Scientist: The target is 7-carboxy-7-deazaguanine synthase from a Planctomycetota bacterium: MDSGKGHLLEIFSSWQGEGPYAGLRQIFVRLSGCHLRCVYCDTPESWERAGAWTMNGQKRSNPTTVAETLDAIRSLGPHPSVSLTGGEPVIQAEFVREVALGVREMGMKTYLDTSGTLSDRLAVCADAIDIFAFDIKLPSWPGVRSDWDDVARCLGLARGREAFVKIVVMQDTREEDLARAARMVPPEMALILQLATPVNPSTVPPDGETLARLRRACGRDVSVMPQLHVIAGWK

The starting binder is a nanobody, numbered sequentially along its chain: DVQLQESGGGLVQAGGSLRLSCAASGSIFSFRQKGWWRQAPGKEREFVARIFGGLPPALADSVKGRFTISIDSAENTLALQMNRLKPEDTAVYYCFASFGGTYWGQGTQVTVSS

Structure prediction before any mutation:
Amino acid sequence: MDSGKGHLLEIFSSWQGEGPYAGLRQIFVRLSGCHLRCVYCDTPESWERAGAWTMNGQKRSNPTTVAETLDAIRSLGPHPSVSLTGGEPVIQAEFVREVALGVREMGMKTYLDTSGTLSDRLAVCADAIDIFAFDIKLPSWPGVRSDWDDVARCLGLARGREAFVKIVVMQDTREEDLARAARMVPPEMALILQLATPVNPSTVPPDGETLARLRRACGRDVSVMPQLHVIAGWK
Amino acid sequence: DVQLQESGGGLVQAGGSLRLSCAASGSIFSFRQKGWWRQAPGKEREFVARIFGGLPPALADSVKGRFTISIDSAENTLALQMNRLKPEDTAVYYCFASFGGTYWGQGTQVTVSS
Repeated sequence: MDSGKGHLLEIFSSWQGEGPYAGLRQIFVRLSGCHLRCVYCDTPESWERAGAWTMNGQKRSNPTTVAETLDAIRSLGPHPSVSLTGGEPVIQAEFVREVALGVREMGMKTYLDTSGTLSDRLAVCADAIDIFAFDIKLPSWPGVRSDWDDVARCLGLARGREAFVKIVVMQDTREEDLARAARMVPPEMALILQLATPVNPSTVPPDGETLARLRRACGRDVSVMPQLHVIAGWK
Repeated sequence: DVQLQESGGGLVQAGGSLRLSCAASGSIFSFRQKGWWRQAPGKEREFVARIFGGLPPALADSVKGRFTISIDSAENTLALQMNRLKPEDTAVYYCFASFGGTYWGQGTQVTVSS
């Protein structure tokens, strides 16, 4: 990938629906391309690099430049922060870094939503990120492999920074997987159990009894949240 | 640039109470995360308590059940109520506030005598 170009899926203004920043306005910059195929993914169209991306119902060609991306962001007006999300945004870490630096020049904070599984890629852009939202993936399901060393390194890159961890949980989440992930989260980082939204029959959110067991398995303070944007009908 | 200033520290006997306050020059509500860290002599800073968006307040295990964190919106201050103090709570207490960047106060000394 040329460092001055990237692949997007969409740019839009909405409210954050997950984690401790829920309810704040953000510009969402969704990159296309992901190395994971999570069963609970609610944006599977972001798995592959797209030939085009959209904003306000209008298609634009990929790859796109940093300048074009920043112009699009600027056109949506001031927001507290811009969310760099996707698939996995740090696959395109050089492009992400340049976009993030431009976002800062506009006076907005940079918010990165990442799986925490590509530590060398995260290191490329971390200095441009103001807020780290880690969505740690558990190996409780077939086809998901977690490199726990990479996860630990990613969390380490965010020590002393503004960061939090969310972990999607389902009825069949294994307690030992969750407990291991919870132990890796530094005590100063908030840990949120994100209830899965049913996107297919296999994505069943935990019932109350299961959730109580999962919370106890974490061995530390955790918060539980649904996806507010789903409940409220935000994009 | 936001300024944070702690107050309320001092010397107290074990079992006693203190209330720390942190005044902010700008609105405390413009920060999504705010709270307290402390640093005992010869040790690294350690987390004490935080308020983070709409999440329930979080407290370090060593202070749960004894400390309470709160916001006084009318006074634009962050407070830490410290009860049943132990000599191990002796430290400089720092307030912090953050939203994509962290501001720290200068610290206030708490000394708990046996």

How does it sit?

Colleague: All structures and outcomes here are computed, with no experimental check. In CDR1, Arg32 hydrogen-bonds to the backbone of target Pro20 and Ala22. In CDR2, Phe52 and Leu55 cover a hydrophobic patch including target Pro20, Phe164 and Ile192, while Arg50 bonds to the target's Glu188 backbone. CDR3 lays Phe99 against target Tyr21, Leu24, Pro80, Lys109 and Ile131, and hydrogen-bonds to target Glu162. From the framework, Trp37 and Phe47 rest on target Glu188, and Lys64 pairs with target Asp221.

Scientist: In the first trial, does R32V with R50W bind better than the parent, our best design so far?

Colleague: No, it is predicted to be far poorer, with no reliable placement. Neither replacement can reproduce arginine's long, flexible hydrogen-bonding reach, though either could be responsible.

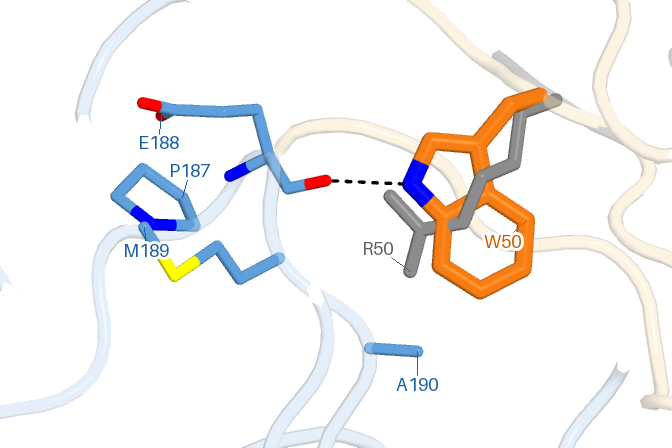
R50W near target Glu188 and Ala190, with the old side chain gray, the new one orange and target residues blue. Each close-up shows one of several predicted models, with close polar atoms joined by dashes; some don't hold up in repeat predictions, and the text doesn't count them.

Scientist: Evaluate S98P with G101H, in CDR3.

Colleague: A much worse binder, as modelled. Ser98 and the Gly101 backbone both hydrogen-bond to target Glu162 in the parent. Proline, lacking a donor, merely leans on it, and histidine grazes target Gly160. New contacts elsewhere apparently cannot compensate.

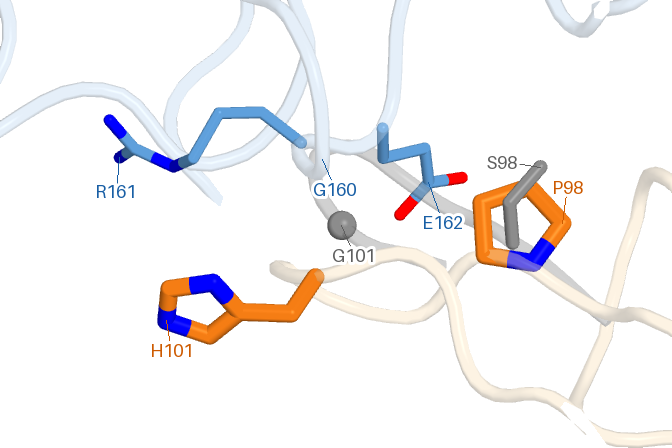
S98P and G101H near target Gly160 and Glu162, with the old binder laid onto the new pose.

Scientist: What do R32N and L55V do to binding?

Colleague: They reduce it sharply in the prediction. Asn32 keeps the bond to target Pro20 but misses Ala22, and Val55 trades target Ile192 for Ser223. Both shorter side chains may lack the necessary reach.

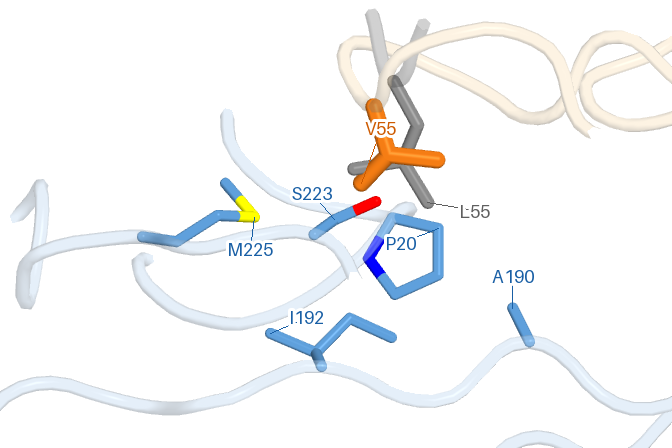
L55V near target Pro20, Ile192 and Ser223.

Scientist: R32F alone: good idea or bad?

Colleague: Bad, since predicted binding drops. The ring cannot make arginine's bonds to the target backbone, and here it finds no lasting contact instead.

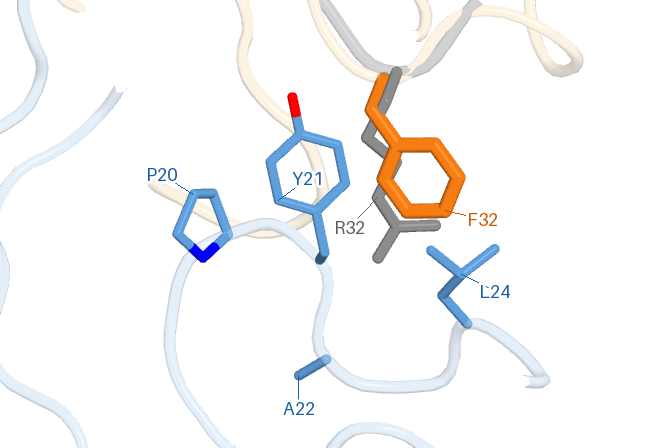
R32F beside target Pro20, Tyr21, Ala22 and Leu24.

Scientist: Is the R32D version any better than the parent?

Colleague: No, it is expected to be far poorer, and it has no dependable pose. Short, negative aspartate probably suits neither the target loop's backbone carbonyls nor packing against its Tyr21.

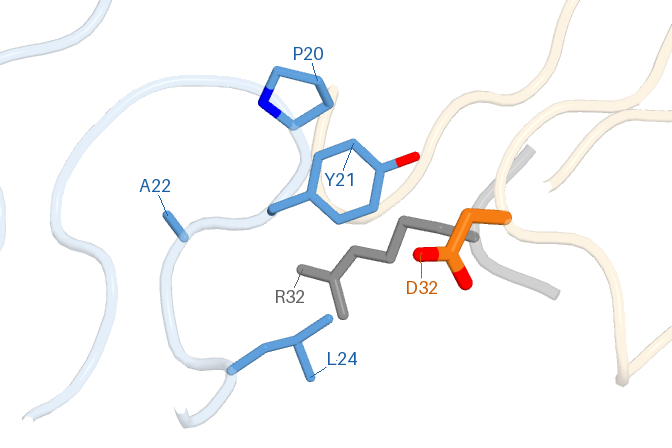
R32D beside target Pro20, Tyr21 and Ala22.

Scientist: Evaluate F29D with G54V.

Colleague: A better binder by prediction, so it becomes the parent. Position 29 in CDR1 stays off the target either way. In CDR2, valine reaches target Met225 where glycine offered nothing. That hydrophobic contact is a plausible cause, although neither mutation is tested alone.

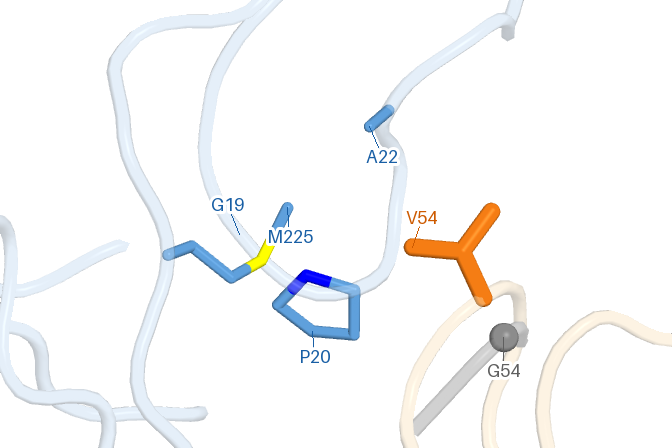
G54V near target Pro20 and Met225.

Scientist: Summarise the effect of F52W with L55D.

Colleague: Greatly reduced binding in the model. The pose shifts, Trp52 loses target Tyr21, and Asp55 gives up target Pro20 and Ile192, only brushing Ser223. Charge on a hydrophobic patch is probably costly, and the larger ring may contribute.

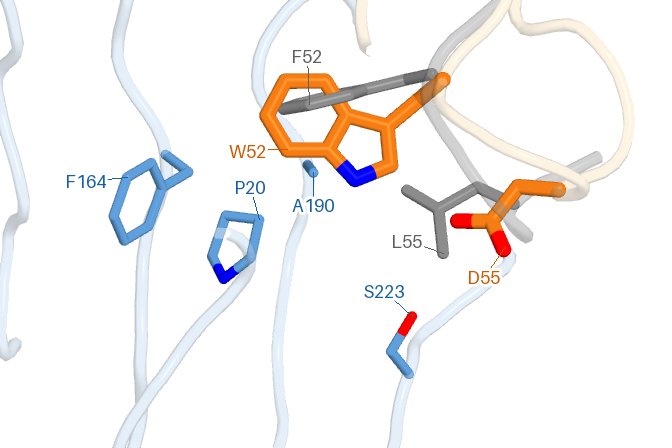
F52W and L55D near target Pro20, Phe164 and Ser223, with the old binder laid onto the new pose.

Scientist: Is V54I a good idea?

Colleague: Neither good nor bad, as computed binding holds about steady. Isoleucine keeps target Met225 and adds Ala22, but the extra carbon seems to buy little. Valine stays.

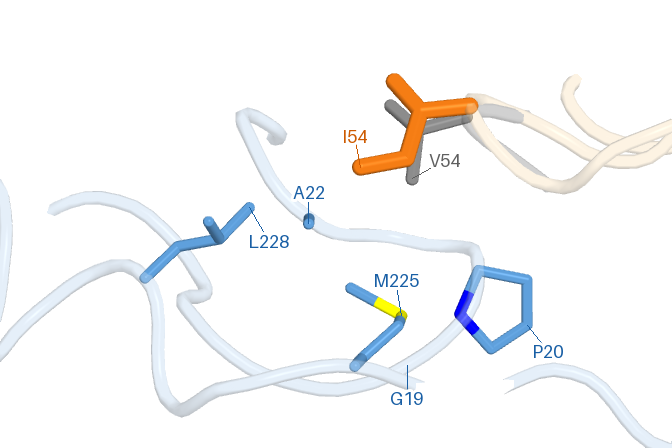
V54I near target Ala22 and Met225.

Scientist: Does S98D make a better binder?

Colleague: No, a far poorer one is predicted, without a trustworthy pose. Ser98 only grazes target Glu162 in this parent, but aspartate would bring a negative charge beside that carboxylate, so repulsion is likely.

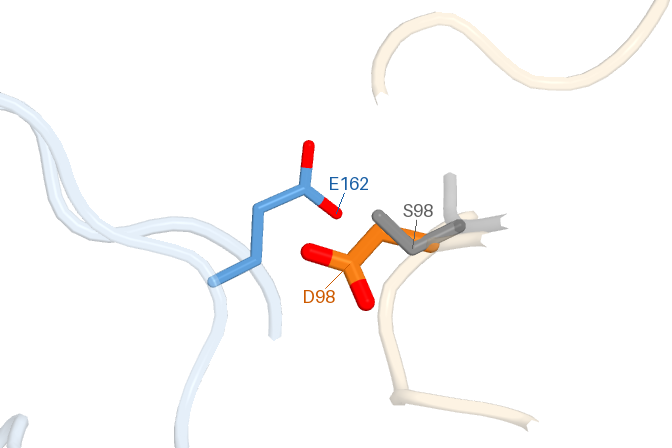
S98D beside target Glu162.

Scientist: Evaluate R50P with G101A.

Colleague: A worse binder, in the model. Pro50 loses arginine's hold on target Glu188 and Ala190, and Ala101 lacks glycine's backbone bond to target Glu162. The binder's Phe52 also slips off much of its patch, suggesting disturbed loops.

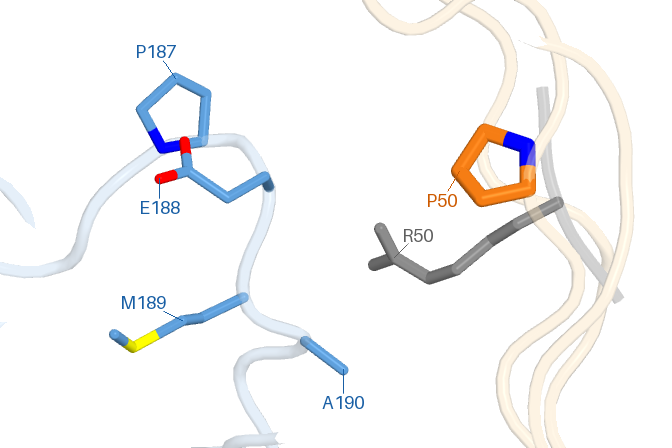
R50P near target Glu188 and Ala190.

Scientist: What follows from L55Y with S98K?

Colleague: Much weaker predicted binding, and no convincing placement. Tyrosine may be too bulky for leucine's spot on target Pro20 and Ile192. Lysine could in principle pair with target Glu162, but may not fit where serine does.

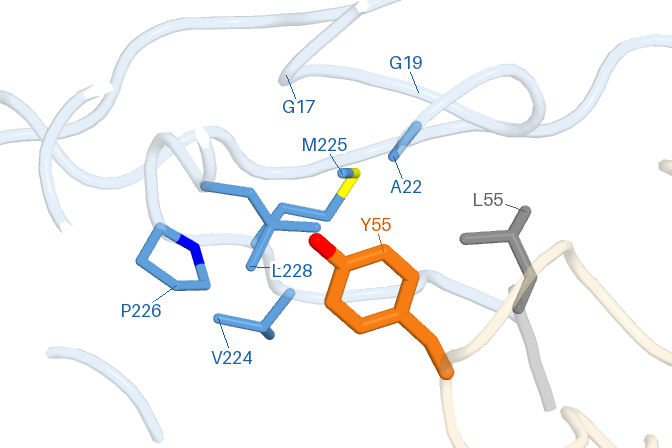
L55Y near target Gly19, Ala22 and Met225.

Scientist: R32F with F52L: good or bad?

Colleague: Neither, with expected binding about level, so the parent stays. Phe32 forfeits the backbone bonds but now lies against target Tyr21 and Leu24. Leu52 keeps target Pro20 and Tyr21 while losing Phe164 and Ala190, and the binder's Val54 gains a backbone bond to target Pro20. R32F alone hurts in the starting design, so its cost seems to depend on its neighbours.

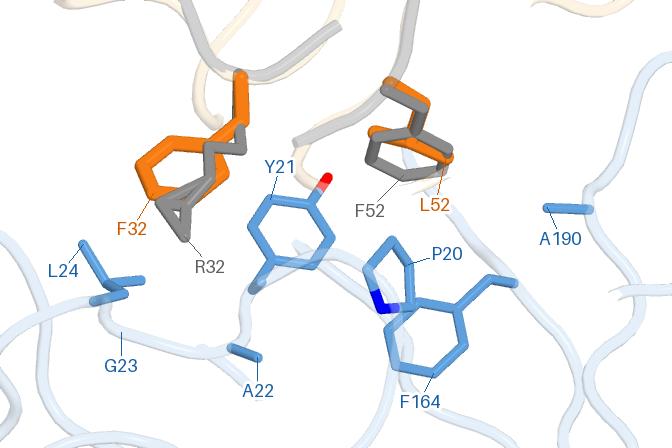
R32F and F52L near target Pro20, Tyr21, Leu24 and Phe164.

Scientist: Does R50Y with G53D beat the parent?

Colleague: No, it is modelled as far poorer and cannot be placed reliably. Tyrosine may crowd the stretch around target Glu188, while aspartate puts charge where CDR2's Gly53 skims target Pro20. Their effects cannot be separated.

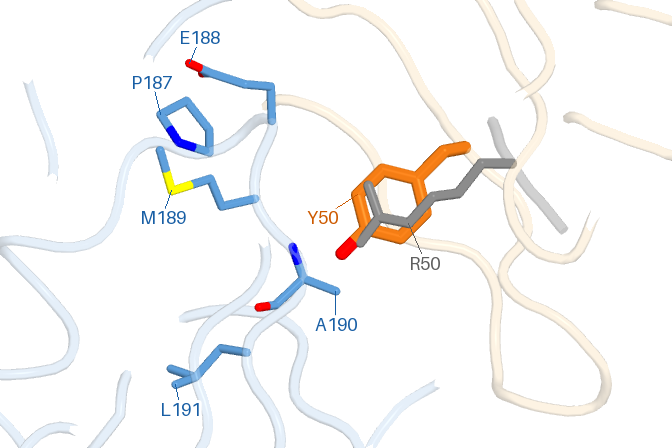
R50Y near target Pro187, Glu188 and Ala190.

Scientist: Evaluate R32L with F99G.

Colleague: A much worse binder, by prediction. Leu32 packs against target Tyr21 and Leu24 but makes no hydrogen bonds. Gly99 abandons the ring's broad contact, including target Pro80 and Ile131, probably leaving that surface unfilled.

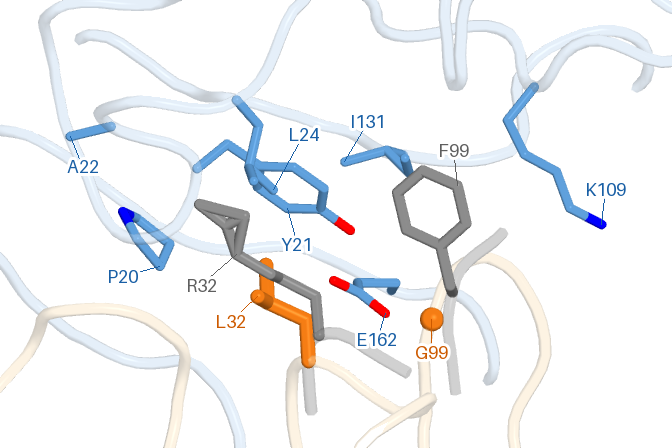
F99G and R32L near target Tyr21, Leu24, Lys109 and Ile131.

Scientist: Summarise the effect of L55F.

Colleague: Reduced binding is predicted. The ring retains target Pro20 and Ile192 and adds Gly19, Ser223 and Met225, but the binder's Val54 loses Met225. It may displace its neighbour, so touching more need not mean fitting better.

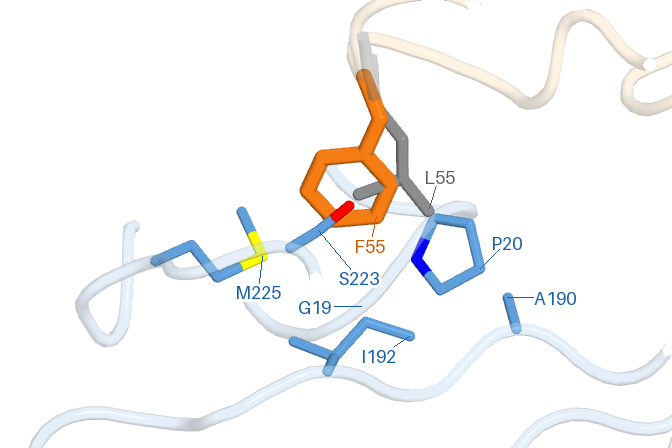
L55F near target Pro20, Ile192 and Met225.

Scientist: Is F52Y a good idea?

Colleague: Yes, predicted affinity rises, making this the new parent. Tyrosine preserves the packing on target Pro20, Tyr21, Phe164 and Ala190 and adds a hydrogen bond to Glu162, presumably through its hydroxyl. The binder's Ser98 also regains its bond to that glutamate.

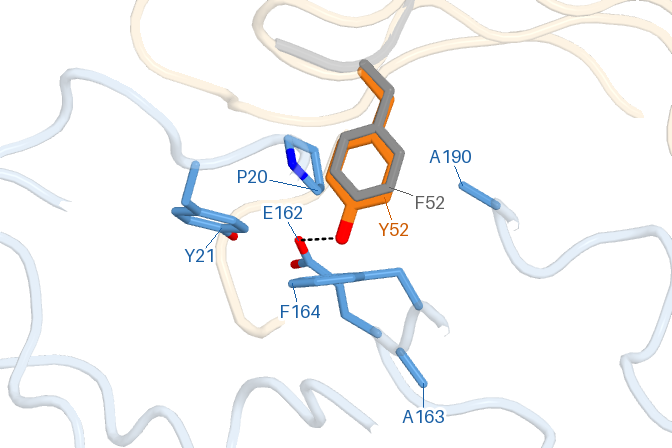
F52Y near target Tyr21, Glu162 and Phe164.

Scientist: Is R50H with L59V better than that parent?

Colleague: Yes, it is the better binder as computed, and both mutations are kept. His50 gives up the bond to target Glu188 and only lightly touches it and Ala190, but arginine's positive charge no longer sits near target Arg220. Position 59 in CDR2 stays off the target, while the binder's Phe47 gains target Pro187 and Val54 gains target Pro20. Relieved repulsion could explain it, though Val59 may help indirectly.

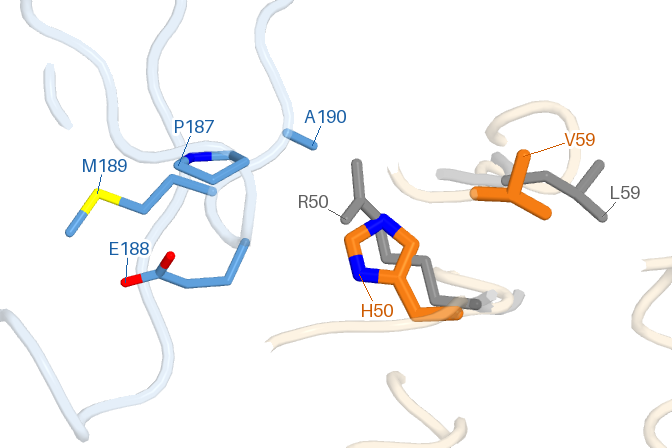
R50H and L59V, with target Pro187, Glu188 and Ala190.

Scientist: Which design is best overall?

Colleague: That one, carrying F29D, R50H, F52Y, G54V and L59V. It has a confidently modelled interface and is predicted to bind far better than the start: DVQLQESGGGLVQAGGSLRLSCAASGSIDSFRQKGWWRQAPGKEREFVAHIYGVLPPAVADSVKGRFTISIDSAENTLALQMNRLKPEDTAVYYCFASFGGTYWGQGTQVTVSS

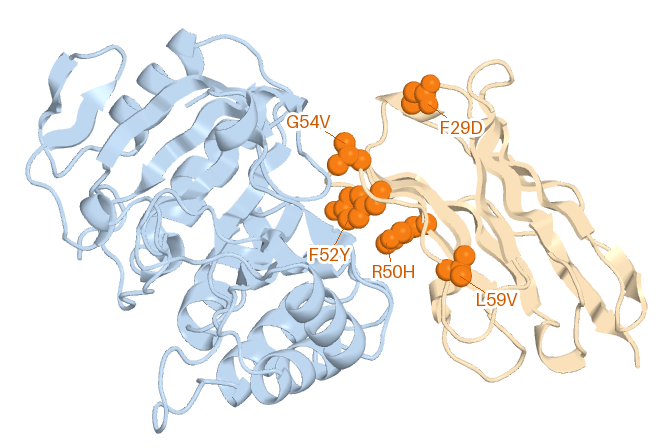
The final complex, target pale blue and binder pale orange, with side chains that differ from the start as orange spheres.

Scientist: So what does this target want from a binder?

Colleague: The predictions favor hydrophobic packing edged with hydrogen bonds. On the binder, that means tyrosine at 52 to cover the patch and reach target Glu162, valine or isoleucine at 54 for target Met225, and leucine at 55 for target Ile192. Arg32 suits the backbone around target Pro20, although phenylalanine is tolerated alongside Leu52. In CDR3, they favor keeping Phe99 with small Ser98, Gly100 and Gly101 around it. Histidine at 50 does well together with Val59, and Trp37, Phe47 and Lys64 remain as framework support.

They disfavor aspartate at binder positions 32 and 98, and phenylalanine at 55. Tryptophan, tyrosine or proline at 50, aspartate at 55 and glycine at 99 also look risky, though each appears only alongside another mutation.